# Side-chain recognition between a minibinder and an MXAN-0049 immunity domain protein

The target is an Immunity MXAN-0049 protein domain-containing protein from Chitinophagaceae: MFYKITPSTDVNIIGTDSGAQAETAIYPINIWDPLHIGRWNFKEVPDYVVIPILKIRAKAKLTDLMAVYFNGSSHRLTISNKLKEILDRNQHGNIQFLPLTLSHKSKSIKNYWLTNIIKFDNDEAVNYELSNVFLEGTGYKEYTKLNINNYEEHLFERRKDRDTYLQGYRSIYIHELIFKSNIINNIAIINFITNGGVGYYVSEKLKTEIEEAGCTGIVFEPVEQM

The starting design is a 93-residue minibinder: MKYKVVVEFYNGDDELLYDSAFLIESESDDVEDILKEALKEIRDVVEDFAEAEDEDDDDDDDEFYIELNISDLDSGKPVIDFVVALGGLVDDL

Predicted structure:
Amino acid sequence: MFYKITPSTDVNIIGTDSGAQAETAIYPINIWDPLHIGRWNFKEVPDYVVIPILKIRAKAKLTDLMAVYFNGSSHRLTISNKLKEILDRNQHGNIQFLPLTLSHKSKSIKNYWLTNIIKFDNDEAVNYELSNVFLEGTGYKEYTKLNINNYEEHLFERRKDRDTYLQGYRSIYIHELIFKSNIINNIAIINFITNGGVGYYVSEKLKTEIEEAGCTGIVFEPVEQM
Amino acid sequence: MKYKVVVEFYNGDDELLYDSAFLIESESDDVEDILKEALKEIRDVVEDFAEAEDEDDDDDDDEFYIELNISDLDSGKPVIDFVVALGGLVDDL
């Protein structure tokens, strides 16, 4: 059994009803700068790339997985050192961890991390035979099931779609994600899902380890495995 | 109601050039209203990327494009997954 992990939005857990624990990212460079973290996707981030300081809302609570949103954050988790060490000893080389500074009530907090995805686990984890991969049409309600059997075929169909004369409202996503029964890794990172485009998934063993460590701010959503 | 928006900007070689995430709040649960609010938030970035694309004007070059994924913040349920050529999006904004 695997579980998607996402930040909690519960005001009693995160301390704010805004849905976001960070007020803003303090960034001395703009999005056009080649050193902006948002320019470094799905590959190793070198040491010279600038990592922002996150200004945390005064009434927000610090959780082990934080709900934060900023330029360059789409596919990254903001995590405590406790959660980082749990994930790091259970990962298989697909996650880089970048040191992150938070500013909370005028205090600098330096035991947080920003994740960076190096590699997707679609081929190892996705049961493409049973998962429903759809081409989404221009009408938002038009779905055509595609026979896609692996990650390479998914990439090919996305590029092929772009080469047509269609009106530019086409996308190919995994709508009904089903995992393989034989996954051996405790972490899977999946691209091209409908909920956020990318997902971090943990095994039940790893979920239990995270819970037994007393980690807060995490929602676990089960994924079928067959 | 609050929605999470993830946006990705791709070049003609399918390389992810830039990403962002943000929240929007809407009184409406209508998909078109929610999408309009999300697109309004990225208008300036879209215009800046359109300028960058113009510098590389080759008749055989594939166009830059944007992916948007919008979900209900609390439930995580998908609202829309939206892909559009950058030039088309500038015209609609």

The binder's second strand pairs with the target's Y69–H75 loop, and its first helix rests on target I31 and W32. Acidic binder residues face target R158, R159 and R162, while the fourth strand lies along target Y169, S171 and Y173. All structures and all effects of sequence changes described here are computed rather than measured.

Each trial modifies the current lead, the best design so far, which is replaced only when a variant surpasses it.

## Trial 1: Position 18

Y to F at position 18 is predicted to be neutral. This second-strand residue loses its hydrogen bond to target N71, but the ring still touches target I31 and N71 and now meets H36 and G38. The hydroxyl appears dispensable.

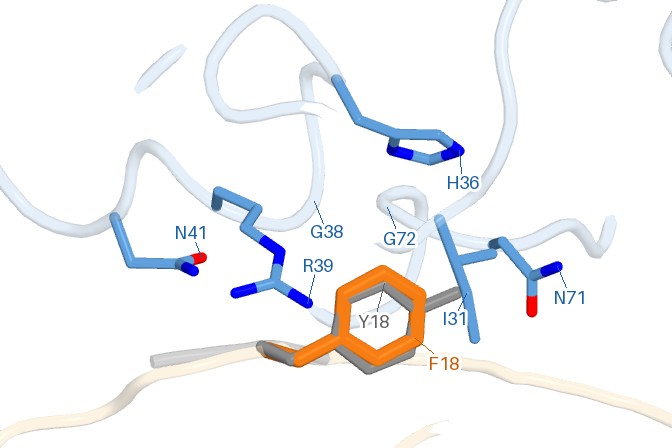
Y to F at position 18 near target I31, H36, G38 and N71, with the old side chain gray, the new one orange and target residues blue. Only one of the repeated predictions is pictured each time, with dashes for its possible hydrogen bonds; only those that persist from model to model count as bonds in the text.

## Trial 2: Position 19

With D to N at position 19, predicted affinity holds level. Both residues pair with the backbone of target G72 and hydrogen-bond to target S74. The amide adds bonds to target G38, N41, S73 and H75, yet this richer network brings no evident advantage.

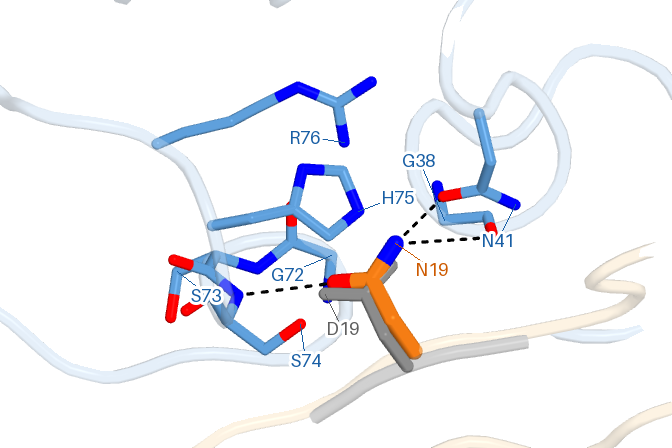
D to N at position 19, with target G38, N41 and G72–H75.

## Trial 3: Position 23

L to F at position 23 makes the modelled interface deteriorate sharply. The leucine, on the second strand, nestles against target G19 and Y69. The variant cannot be placed reliably on the target, so its contacts are unknown, but a rigid ring may be too bulky here.

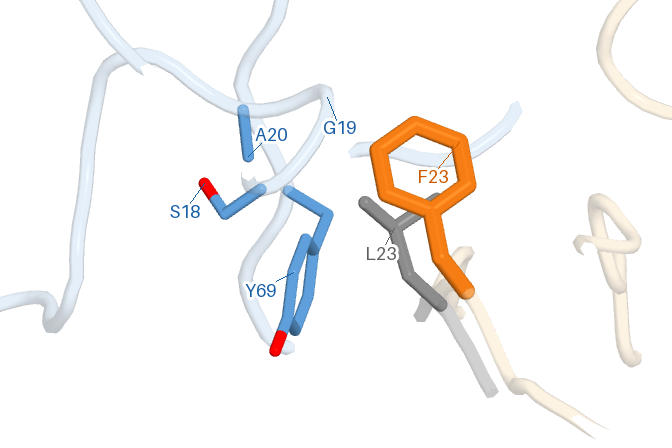
L to F at position 23, with target S18, G19, A20 and Y69.

## Trial 4: Positions 57 and 67

Together, D to G at position 57 and E to D at position 67 leave predicted affinity essentially unchanged. Loop position 57 makes no lasting contact in either form. On the third strand, the shorter acid retains the salt bridge to target R158 and the hydrogen bond to target Y173.

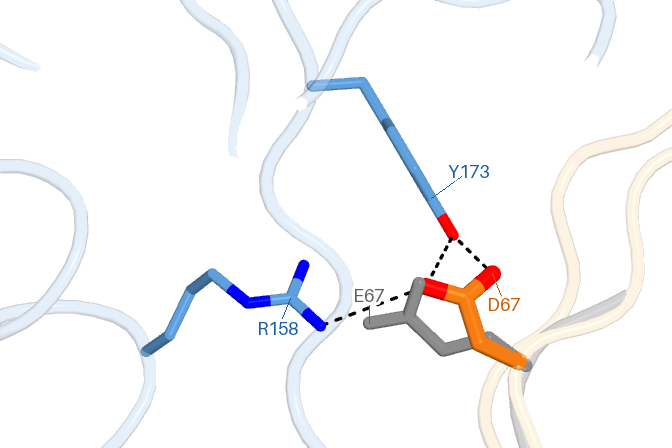
E to D at position 67, with target R158 and Y173.

## Trial 5: Position 73

H replaces L at position 73, and predicted affinity falls steeply. The leucine sits in a loop against target T9. Histidine keeps that contact and adds hydrogen bonds to target Y69 and the G19 backbone. The new bonds do not explain the decline; accommodating a ring may cost more than they repay.

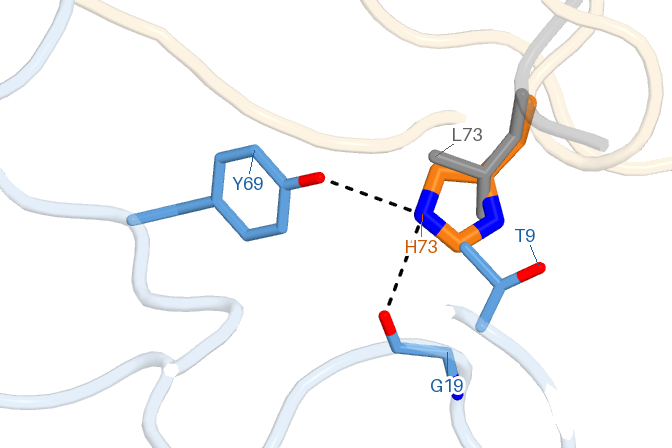
L to H at position 73, with target T9, G19 and Y69.

## Trial 6: Positions 71 and 73

Combining S to H at position 71 with L to F at position 73 is predicted to be strongly deleterious. Binder H71 preserves the hydrogen bond to target N195, and F73 touches target T9 and G19, but binder A21 loses its backbone pairing with target F70. Neither substitution can be blamed alone, although both rings tried at 73 accompany large losses.

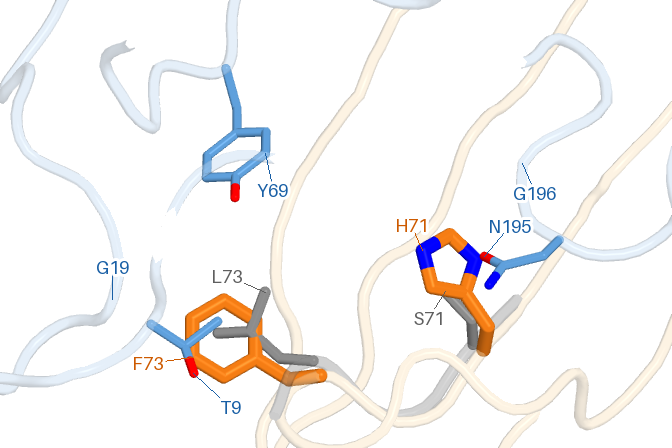
S to H at position 71 and L to F at position 73, with target T9, G19, Y69 and N195.

## Trial 7: Position 23

L to W at position 23 is expected to reduce affinity greatly. The indole still meets target Y69 but trades G19 for S18, and binder S20 and A21 lose backbone bonds to target S74 and F70. Together with the phenylalanine result, this suggests that large rings push the second strand out of place.

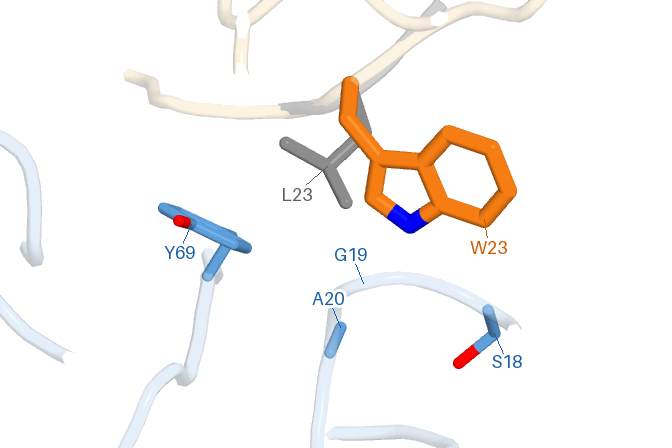
L to W at position 23, with target S18, G19, A20 and Y69.

## Trial 8: Positions 63 and 81

With E to K at position 63 and D to N at position 81, the modelled interface improves. Loop residue 63 only grazed target R162, and as lysine it makes no persistent contact. On the fourth strand, D81 lay near the similarly charged target E136. Asparagine removes that charge, keeps the packing against target Y173 and T194, and hydrogen-bonds to the T194 backbone. Relief of repulsion is a plausible cause, though this trial cannot separate the substitutions. Both enter the current lead.

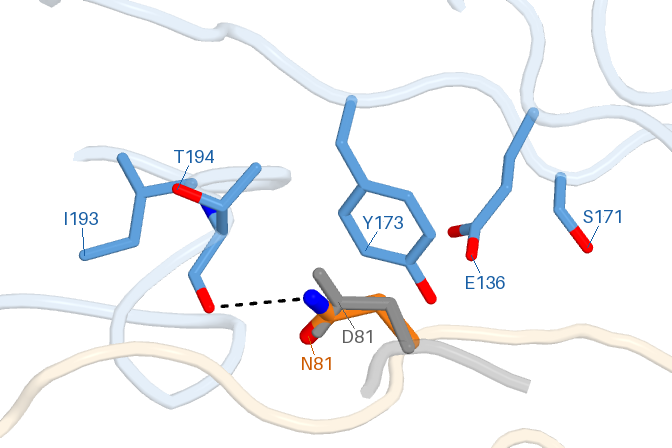
D to N at position 81, with target E136, Y173 and T194.

## Trial 9: Positions 35 and 65

L to P at position 35, paired with Y to L at position 65, has little effect on predicted affinity. The first-helix leucine only brushed target Y140, so proline gives up little contact. On the third strand, L65 loses target G168 but still leans on R162, suggesting that this contact needs no ring.

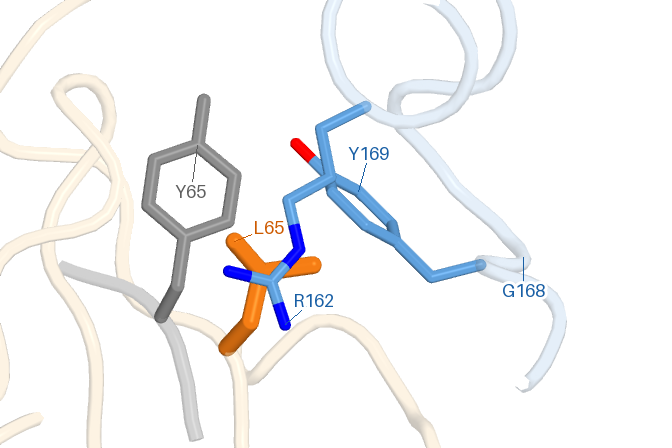
Y to L at position 65, with target R162, G168 and Y169.

## Trial 10: Position 68

Predicted affinity rises with L to M at position 68. This third-strand residue goes from no consistent contact to just skimming target Y173, which hardly explains the gain. Nearby, binder F82 gains packing against target R170, and binder V83 pairs with that residue's backbone. Flexible methionine may act indirectly, letting the fourth strand settle onto the target. M68 joins K63 and N81 in the current lead.

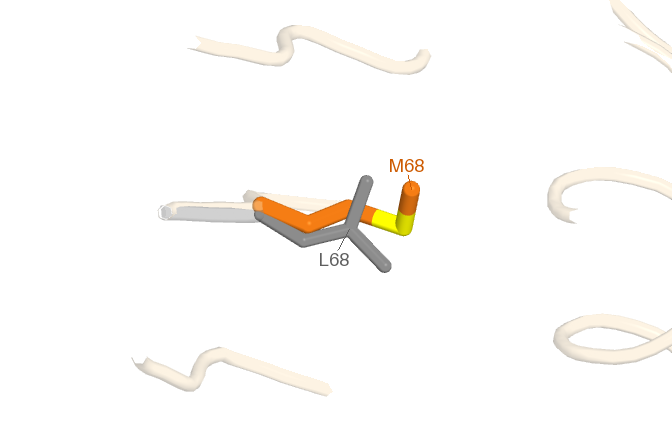
L to M at position 68, with no target residue close enough to be drawn.

## Trial 11: Position 82

F to Y at position 82 is predicted to be deleterious. The phenylalanine, on the fourth strand, packs against target Y169 and R170, whereas tyrosine holds neither contact. The added hydroxyl may lack room or a polar partner, displacing the ring.

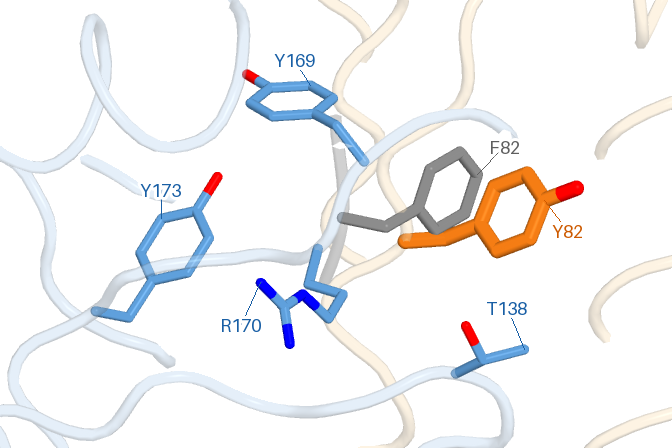
F to Y at position 82, with target T138, Y169, R170 and Y173.

## Trial 12: Positions 45 and 67

The modelled interface deteriorates when V to S at position 45 accompanies E to D at position 67. In the first helix, small, polar serine gives up most of valine's hydrophobic contact with target I31. Binder D67 still engages target R158 and Y173. The lost packing could matter, but its share is unresolved.

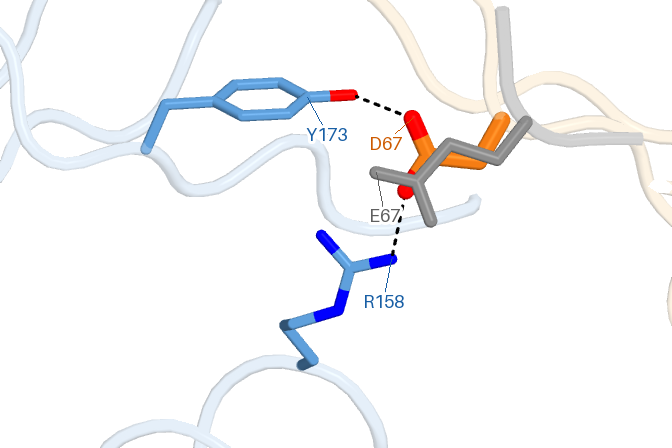
E to D at position 67, with target R158 and Y173.

## Trial 13: Position 67

On its own, E to D at position 67 is expected to reduce affinity, so trial 12 cannot be pinned on the serine. The bonds to target R158 and Y173 persist and offer no explanation. Since the same substitution is tolerated in trial 4, its cost seems to depend on the surrounding sequence.

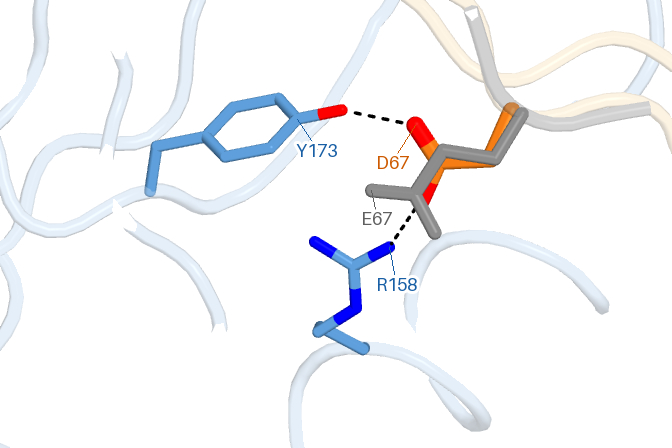
E to D at position 67, alongside target R158 and Y173.

## Trial 14: Positions 20 and 84

S to A at position 20 and V to R at position 84 together make predicted affinity fall. Alanine on the second strand loses serine's hydrogen bond to target N71. Arginine on the fourth strand abandons valine's packing against target Y169 and brings positive charge toward an arginine-rich surface. Either could be responsible.

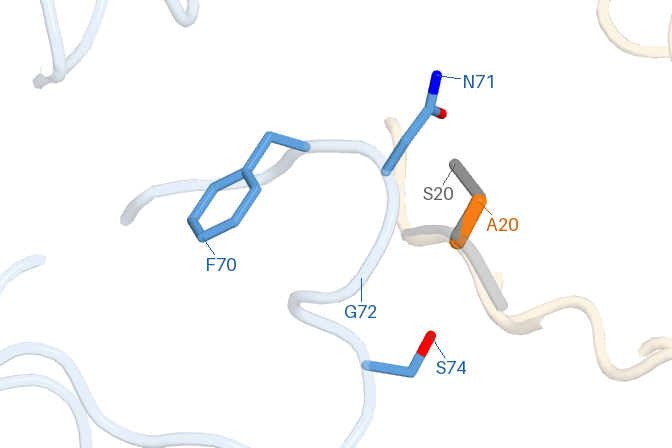
S to A at position 20, with target F70, N71, G72 and S74.

## Trial 15: Positions 16 and 19

L to V at position 16 with D to N at position 19 is predicted to be neutral. The shorter loop residue keeps target N41 but no longer reaches R39. Binder N19 retains its pairing with target G72 and bonds to the backbones of target G38, W40, S73 and S74. Again, the amide's extra bonds come with no net gain.

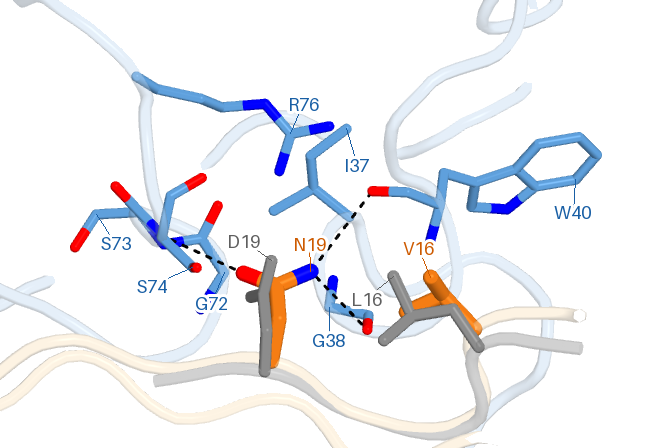
L to V at position 16 and D to N at position 19, with target G38, W40 and G72–S74.

## Trial 16: Position 6

Predicted affinity barely moves with V to Q at position 6. On the first strand, valine touches target S74 and H75, while glutamine loses S74 and adds a hydrogen bond to H75. The polar contact apparently offsets the lost packing.

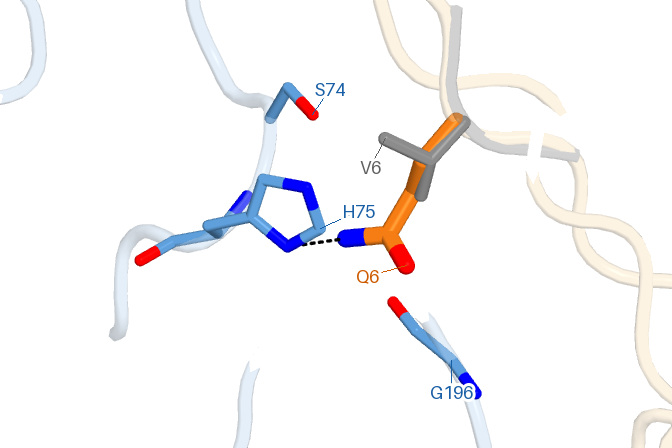
V to Q at position 6, with target S74, H75 and G196.

## Trial 17: Position 81

Reverting N to D at position 81 is predicted to be deleterious. Packing against target Y173 and T194 survives, and the residue's backbone bonds to target E136 and S171. However, the bond to the T194 backbone disappears and negative charge returns beside E136. This isolated change supports a role for N81 in the gain of trial 8.

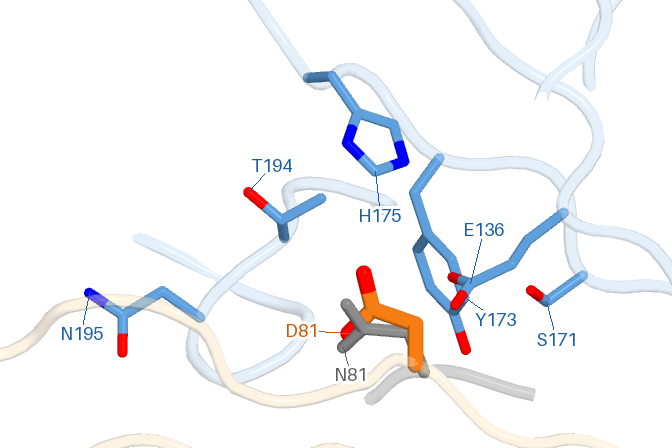
N to D at position 81, with target E136, S171, Y173 and T194.

## Trial 18: Position 14

With D to R at position 14, the modelled interface deteriorates. The aspartate, in a binder loop, forms salt bridges with target R159 and R162. Arginine loses both and lies against target Y169 instead, as would be expected from repulsion between positive charges.

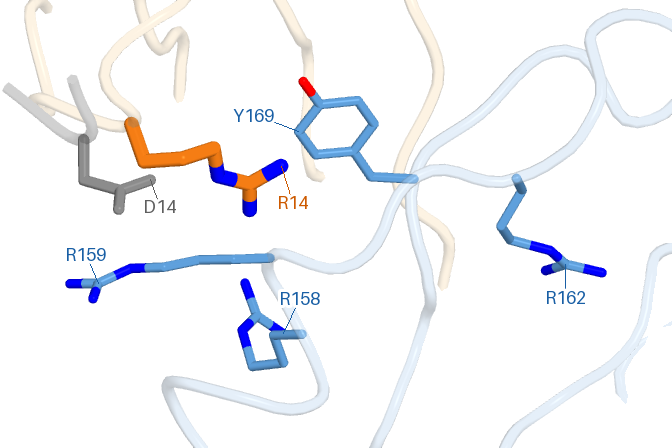
D to R at position 14, with target R158, R159, R162 and Y169.

## The resulting design

The best design overall comes from trial 10 and carries E to K at position 63, L to M at position 68 and D to N at position 81. Its interface is confidently modelled, and its predicted affinity exceeds that of the starting design.

Its sequence is: MKYKVVVEFYNGDDELLYDSAFLIESESDDVEDILKEALKEIRDVVEDFAEAEDEDDDDDDDKFYIEMNISDLDSGKPVINFVVALGGLVDDL

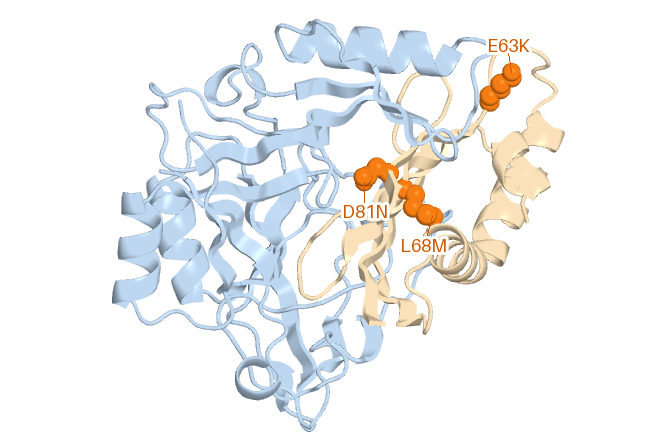
The final complex, with the target pale blue, the binder pale orange and side chains that differ from the start as orange spheres.

## What the target wants from a binder

The predictions favor charge matched to each patch: aspartate at binder position 14 for target R159 and R162, glutamate at 67 for target R158 and Y173, and neutral asparagine at 81 beside target E136.

They also favor backbone pairing on both flanks, from binder positions 19 and 21 to target G72 and F70, and from 83 to target R170. Packing fares best with leucine at binder positions 23 and 73, phenylalanine at 82, and methionine at 68, just behind the interface. Binder S20, V45 and V84 are prudent to keep, though none is tested alone. Positions 6, 18 and 19 accept the alternatives tried, and extra hydrogen bonds do not by themselves improve the prediction.

The changes to avoid, on these predictions, are rings at binder positions 23 and 73 above all, then a hydroxyl on the ring at 82, positive charge at 14 and negative charge at 81.